Mutating a minibinder against 1,4-dihydroxy-6-naphtoate synthase

The starting design is a helical minibinder of 94 residues, set against 1,4-dihydroxy-6-naphtoate synthase from the Bacteroidota/Chlorobiota group. Every structure and binding outcome here comes from computation, and none has been measured.

Target: MTTTTELRLAYSPDADDAFMFRAAIEGLIDTEGLRFLPVTSDTQQLNDMADRGQVDISAVSVAAYPYFADRFVMFGHGGSVGVGYGPVIVAQQPFPLDALDSKLIATPGARTTAHLITRLIAPNARMTTVPITPYEAIFEAVTACGVGAGIIIHEGRLTYQQHGLHKIVDLGEWWMGQTGLPLPLGANVIRRAVGAGVIERASRVLQRSIRWALDHRSQMIEFLITHIHRPDEVATPELLDRYLAMYANEETHQYSPESRRAVQEIFDRGFQAGLLPMQAVAEFV

Starting binder: MKYDREELDELIAELKALREKFPDDDYIRTYLNRIIRIASEINGSNDPAAVRKRLARAFREYFEVNDDPDPDFLRELFKVARKARKIFEKAERQ

This is the structural model for those sequences.
Amino acid sequence: MTTTTELRLAYSPDADDAFMFRAAIEGLIDTEGLRFLPVTSDTQQLNDMADRGQVDISAVSVAAYPYFADRFVMFGHGGSVGVGYGPVIVAQQPFPLDALDSKLIATPGARTTAHLITRLIAPNARMTTVPITPYEAIFEAVTACGVGAGIIIHEGRLTYQQHGLHKIVDLGEWWMGQTGLPLPLGANVIRRAVGAGVIERASRVLQRSIRWALDHRSQMIEFLITHIHRPDEVATPELLDRYLAMYANEETHQYSPESRRAVQEIFDRGFQAGLLPMQAVAEFV
Amino acid sequence: MKYDREELDELIAELKALREKFPDDDYIRTYLNRIIRIASEINGSNDPAAVRKRLARAFREYFEVNDDPDPDFLRELFKVARKARKIFEKAERQ
């Protein structure tokens, strides 16, 4: 009997997502009869696809989960967690944080975690969505088009100074100062309708995929550099290593108790501020 | 202050070419017509630096009124905005 269960697995072209899923997709580990059909899209598109039921497993923003919590459950692993660090808000000139509330801000997407945290900081700021494909798009909105500030997720936090930009705030640092908690930015979710048995197998397989990647880190860096298209300024092994150290680590293998509490805190504060559609419960497999 | 006439003419030509890539989008075409008009006024103005500032504000205004801009248009807009920025920075350094 060769019954294979196929699962649409959606993730971003970011290094931390590819890091997590390679071993499962390529069968470098025991997949327990699962076959993962990869689909890549940018972060906001992934959130939208999950909301529309277009995927079985997806990397999503933590802040997006409340929009589809009735249809998806979170894995206890796969998180992109900033511990006193996170996305940055950048601008052409430095200004005090309280001035952010009066700015037009380029955002990677309304349902991204960075957007939500920014709205907690600056509730009156206006937002304009600038897709982060290509990589430098938010940099361009700020530098070439004069948008007042930009929310930078992913590798751009390591390169914004080379674009003449100044950091206004680090969202993970701000969140830690407000809550004492790490900032969980991303999560992996699975559609409830695939069934409990499939959910349990997928959870085991994907956690082993993350462990394999962590145990083969040098191999993974080489693979990502050679097999994943990346912009030239972030294509160095050194920058990739720094980026992965931040977001593809032991927190990624298993959410700490603090990170689980932090997910719930994001949902609670977002709901209390009127920014989320419901007071979701952080439900982990 | 005077900005390079040949570079401005090239910028204006690129703006016109960009407009023609969106033949059925009245909003984008109207917006680009305004950008083209402002750019065309720069070297004929008594205060070219003031007109140049109007152009920079016009680039920003697209984002002020569009919460969710068209990604295909944005890709092209960034190219022409970057060219405009280079023209202005080159002249203003002198």

The binder sits on the target through its third and fourth helices and the loop between them. Helix 3 lies against target Cys145, Gly146 and Val147 and reaches Leu104. The loop hydrogen bonds to the target strand at Thr128 and Thr129, while helix 4 covers target Val130, Pro131 and the helix spanning Ala137 to Cys145.

Each step mutates the template, meaning the best design so far, and is compared with it. All mutations are in the binder.

Step 1. Problem: In helix 4, Leu74 grazes target Thr129 and Pro131, while Phe78 rests on target Val130, Ala137, Glu140, Ala141 and Cys145. What is the expected outcome of Leu74Asn/Phe78Val? Solution: Binding is likely much impaired, and the template stays. No reliable pose emerges. A polar group at 74 and a short, branched side chain at 78 may leave this largely nonpolar patch poorly covered, though their effects cannot be separated.

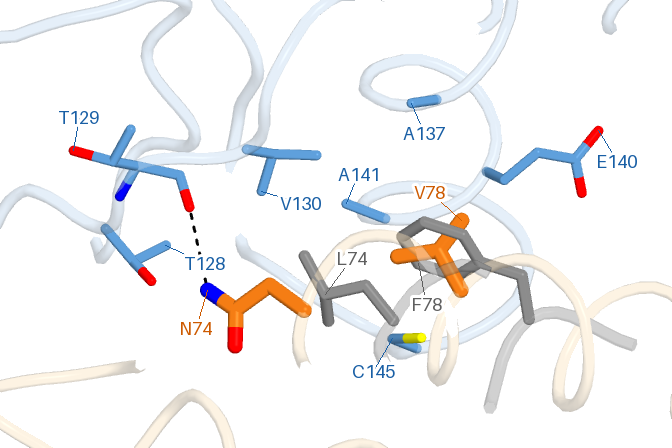
Leu74Asn/Phe78Val near target Thr129, Val130, Ala137 and Ala141, with old side chains gray, new ones orange and target residues blue. Here and below, any dashes link polar atoms that lie close in one sampled model; some don't hold up in repeat predictions, and the text doesn't count them.

Step 2. Problem: Loop residue Asp68 brushes target Thr129, and Arg85 in helix 4 leans on target Thr143 and hydrogen bonds to it. Will Asp68Leu/Arg85Gln let the binder engage more strongly? Solution: No, it is predicted to bind about as strongly, so neither mutation is kept. Leu68 packs against Thr129, and Gln85 retains only the bond to the Thr143 backbone. Binder Arg82 picks up a bond to Thr143, while Phe78 leaves target Val130. The gains and losses plausibly cancel.

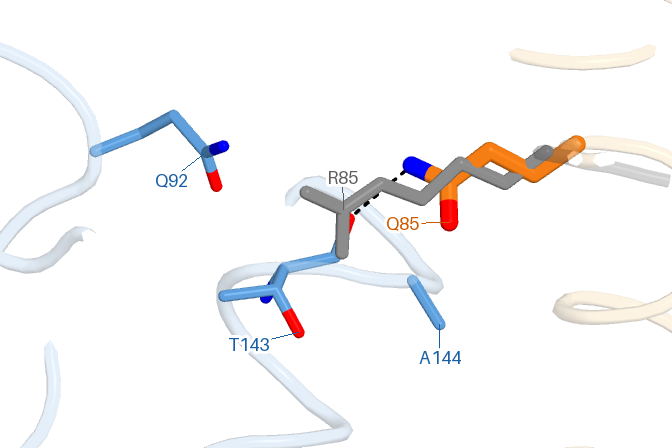
Arg85Gln beside target Thr143 and Ala144.

Step 3. Problem: Arg60 in helix 3 lies against target Gly146 and shares a backbone hydrogen bond with target Cys145. Phe78 covers target Val130 and the neighboring helix. Does Arg60Gln/Phe78Gln weaken or strengthen binding? Solution: It weakens predicted binding greatly and is dropped. The complex cannot be modelled with confidence. Glutamine could still make the backbone bond at 60, so suspicion falls more on placing a polar amide against the nonpolar surface under 78.

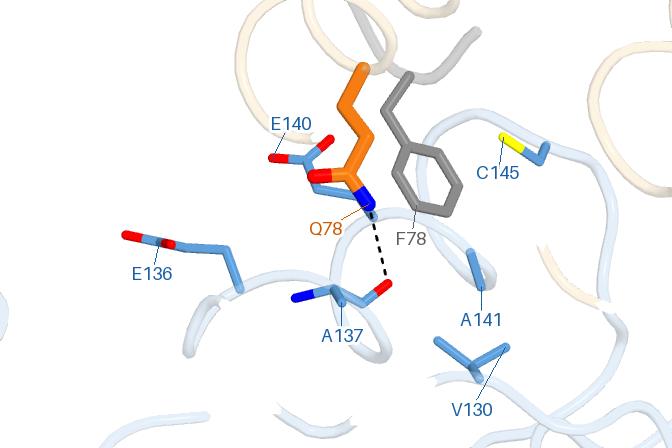
Phe78Gln among target Val130, Ala137, Glu140, Ala141 and Cys145.

Step 4. Problem: In helix 3, Ala56 only just reaches target Cys145, and Phe63 packs against target Thr128, Cys145 and Val147. Is a colleague right that Ala56Arg/Phe63Val binds more poorly? Solution: Yes, the prediction is far poorer, and the template stands. There is no dependable pose to inspect. Valine probably cannot fill the space the ring occupied between the target's strand and helix, and a long, charged arginine at 56 may add to the trouble.

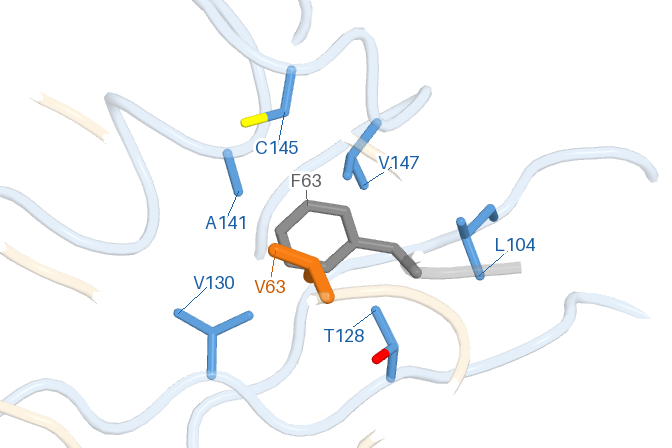
Phe63Val facing target Thr128, Cys145 and Val147.

Step 5. Problem: Glu64 in helix 3 touches target Leu104 and bonds through its backbone to target Arg126. Arg82 in helix 4 forms a salt bridge with target Glu140. What outcome is expected for Glu64Ala/Arg82Lys? Solution: Binding is likely comparable, and the template is unchanged. Ala64 gives up Leu104 but keeps the backbone bond, and Lys82 preserves the salt bridge while packing on Glu140. Binder Leu74 and Arg75 gain contact with target Val130 and Pro134, respectively. The Glu64 side chain seems dispensable, and either positive residue appears to serve at 82.

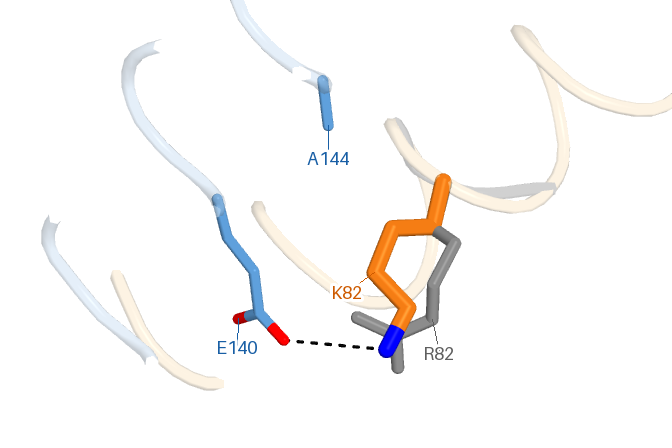
Arg82Lys next to target Glu140 and Ala144.

Step 6. Problem: Loop residue Asp67 makes backbone hydrogen bonds with target Thr129, and Phe78 spans target Val130, Ala137, Glu140, Ala141 and Cys145. Will Asp67Glu/Phe78Leu give stronger engagement? Solution: Yes, binding is predicted to be stronger, and this becomes the template. Glu67 keeps the backbone bonds, while Leu78 rests on Ala137, Glu140 and Ala141. Binder Phe63 now reaches target Ala141, Leu74 meets Val130 and Pro69 meets Thr129, although Pro71 leaves target Pro131 and Arg85 loses its bond to the target Thr143 backbone. Leucine may let its neighbors settle in while keeping the patch covered, but this step does not isolate it.

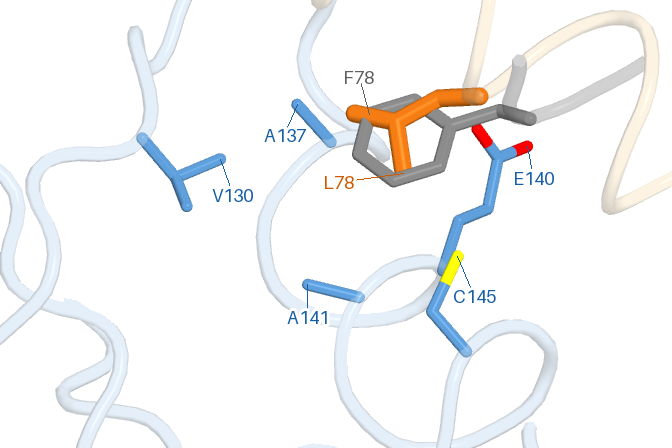
Phe78Leu with target Val130, Ala137, Glu140, Ala141 and Cys145.

Step 7. Problem: Ala56 lightly touches target Cys145, and Pro69 in the loop rests on target Thr129. Does Ala56Met/Pro69Gln weaken or strengthen binding? Solution: It weakens binding sharply in the prediction and is discarded. Met56 packs against target Ala144 and Gln69 hydrogen bonds to target Thr128, while binder Arg75 loses a bond to the target Thr133 backbone. These exchanges hardly explain so large a drop. Losing proline may loosen the loop, or methionine may crowd helix 3.

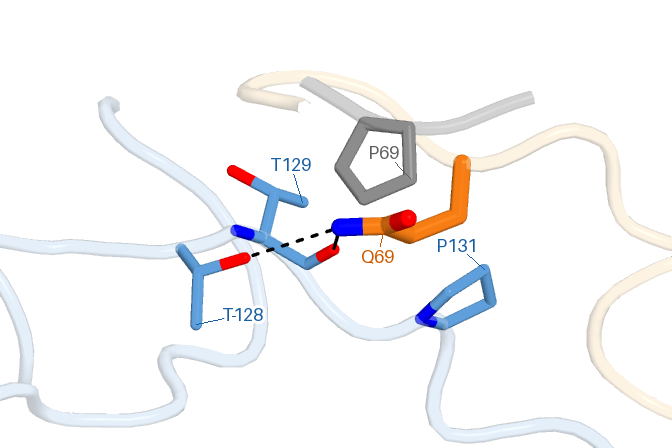
Pro69Gln near target Thr128, Thr129 and Pro131.

Step 8. Problem: Glu67 holds target Thr129 through backbone bonds, and Ala81 in helix 4 sits against target Ala144. Is it true that Glu67Gln/Ala81Tyr binds more poorly than the template? Solution: Yes, it is expected to bind far more poorly, so it is set aside. No trustworthy pose is found. Glutamine is close to glutamate in shape, so the likelier cause is a bulky tyrosine forced between closely approaching helices.

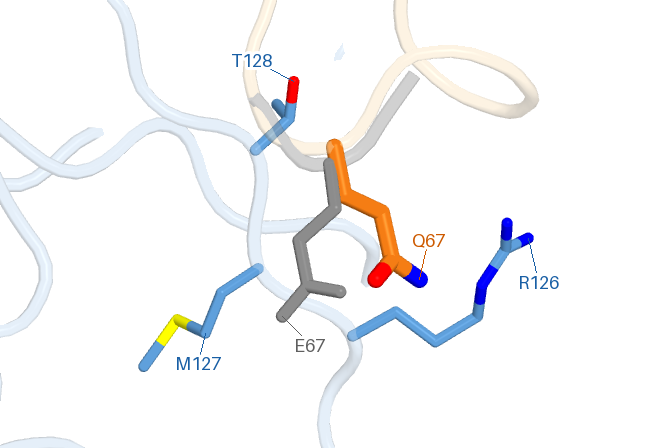
Glu67Gln beside target Arg126, Met127 and Thr128.

Step 9. Problem: Glu67 bonds to target Thr129, and Arg82 both packs against target Glu140 and pairs with its charge. What is the expected result of Glu67His/Arg82Tyr? Solution: Binding is likely severely impaired, and the template remains. His67 keeps the Thr129 bonds and adds one to the target Met127 backbone. Tyr82 still touches Glu140 but cannot form the salt bridge. The missing positive charge is a plausible cause, though histidine may share the blame.

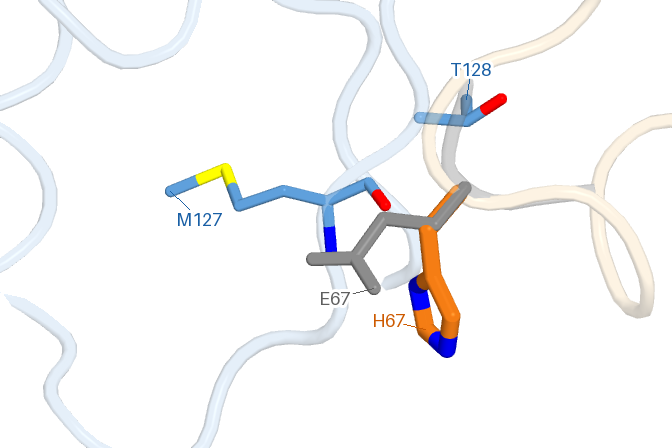
Glu67His beside target Met127 and Thr128.

Step 10. Problem: Pro69 lies on target Thr129, and Leu74 on target Val130. Will Pro69Arg/Leu74Tyr let the binder engage more strongly? Solution: No, it is predicted to engage much less strongly and is not carried forward. Its placement on the target is uncertain. As in step 7, the loop loses a rigid proline, and the tyrosine ring may also be too large for the space over Val130.

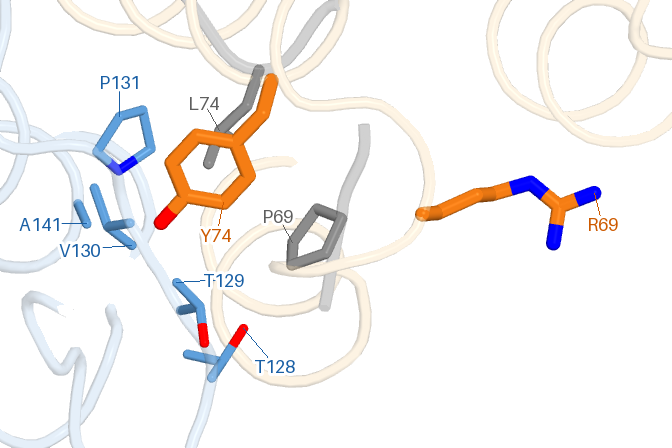
Pro69Arg/Leu74Tyr laid onto the template's pose, near target Thr129, Val130 and Pro131.

Step 11. Problem: Arg54 in helix 3 has no lasting contact with the target, and Glu67 has its backbone bonds to target Thr129. Does Arg54Ala/Glu67Asp weaken or strengthen binding? Solution: Neither; predicted binding is steady, and the template stays. Ala54 also stays clear of the target. Asp67 keeps the backbone pairing and forms a salt bridge with target Arg126, to which binder Glu64 makes a backbone bond. Since restoring aspartate has little apparent cost, Leu78 probably supplied the gain in step 6.

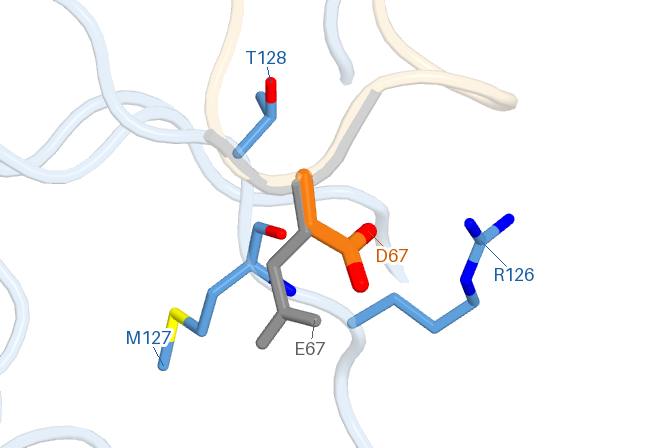
Glu67Asp near target Arg126, Met127 and Thr128.

Step 12. Problem: Phe59 in helix 3 rests on target Cys145. Arg75 in helix 4 packs against target Pro131 and Pro134 and bonds to the target Thr133 backbone. A colleague thinks Phe59Trp/Arg75Phe binds more poorly; is that so? Solution: No, modelled binding is comparable, and neither mutation is adopted. Trp59 still covers Cys145, while Phe75 keeps only Pro134. Position 59 seems to accept a larger ring, and the other Arg75 contacts may matter little.

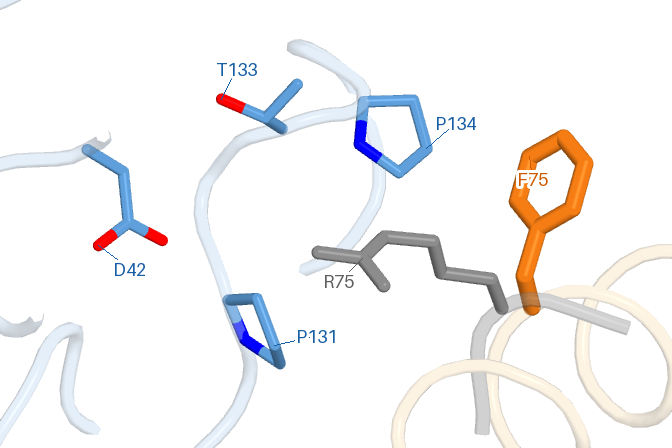
Arg75Phe by target Pro131, Thr133 and Pro134.

Step 13. Problem: Ala56 grazes target Cys145, and Glu67 is tied by its backbone to target Thr129. What outcome is expected for Ala56Val/Glu67Ala? Solution: Binding is likely improved, and this is the new template. Val56 lightly touches target Ala144, Cys145 and Gly146. Ala67 retains the backbone pairing with Thr129, while binder Arg75 leaves target Pro134. Valine may fill a little space at the rim, and 67 seems to need no charge, but the contacts do not show which mutation helps.

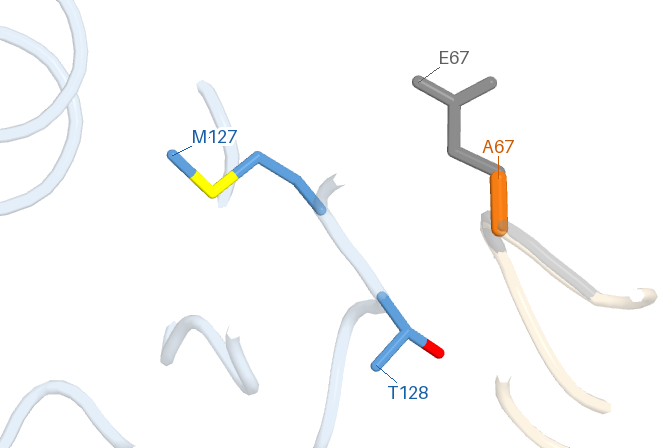
Glu67Ala beside target Met127 and Thr128.

Step 14. Problem: Phe63 now nestles among target Thr128, Val130, Ala141, Cys145 and Val147, with a backbone bond to Thr128. Arg82 lies against target Glu140. Will Phe63Val/Arg82Leu give stronger engagement? Solution: No, the predicted engagement is far weaker, and the template holds. No convincing pose forms. This echoes step 4, again suggesting that valine underfills the site, although removing the positive charge near Glu140 may also hurt.

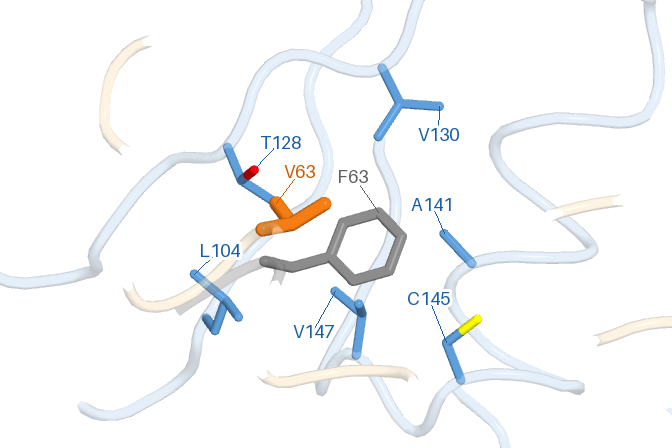
Phe63Val laid onto the template's pose, among target Thr128, Val130, Ala141, Cys145 and Val147.

Step 15. Problem: Lys53 in helix 3 makes no consistent target contact, and Leu74 packs against target Val130. Does Lys53Ala/Leu74Met weaken or strengthen binding? Solution: It weakens predicted binding and is not kept. Ala53 remains off the interface, and Met74 shifts from Val130 to target Pro131. Binder Arg75 gains packing on target Pro131 and Pro134, but Ala81 leaves target Ala144. Methionine probably seats helix 4 less well than leucine does.

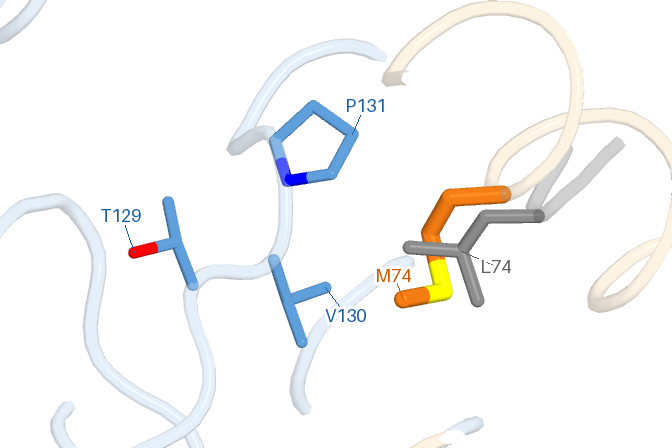
Leu74Met near target Thr129, Val130 and Pro131.

The best design overall comes from step 13 and differs from the start by Ala56Val/Asp67Ala/Phe78Leu. It is predicted to bind far better than the starting design, with a confidently modelled interface.

Final binder: MKYDREELDELIAELKALREKFPDDDYIRTYLNRIIRIASEINGSNDPAAVRKRLVRAFREYFEVNADPDPDFLRELLKVARKARKIFEKAERQ

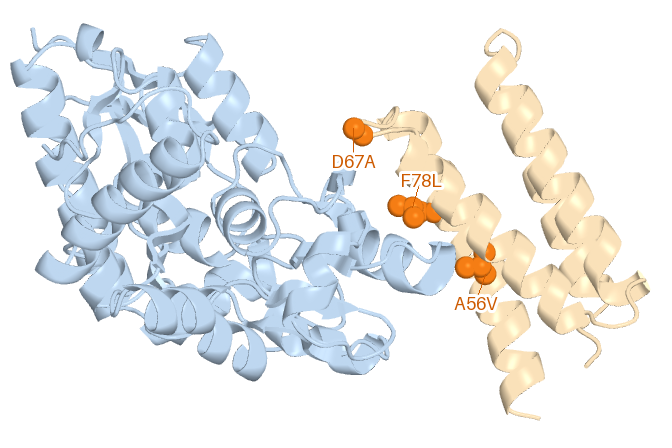
The whole final complex, with the target pale blue, the binder pale orange and the side chains that differ from the start as orange spheres.

What does this target want? Because mutations came in pairs, each preference is an inference. The predictions favor a closely fitted nonpolar center: binder Phe63 among target Thr128, Val130, Ala141, Cys145 and Val147, Leu74 on target Val130, and Leu78 on target Ala137, Glu140 and Ala141. Around it, they favor an aromatic ring at binder position 59, small side chains at 56 and 81, proline at 69, and arginine or lysine at 82 facing target Glu140. Backbone bonds from binder Arg60, Asn66 and position 67 fasten the binder to target Cys145, Thr128 and Thr129, and alanine suffices at 67. Positions 64, 68, 75 and 85 look more forgiving.

The predictions argue against valine at 63, valine or glutamine at 78, and asparagine, tyrosine or methionine at 74. They also disfavor long or bulky residues at 56 and 81, losing the proline at 69, and removing the positive charge at 82.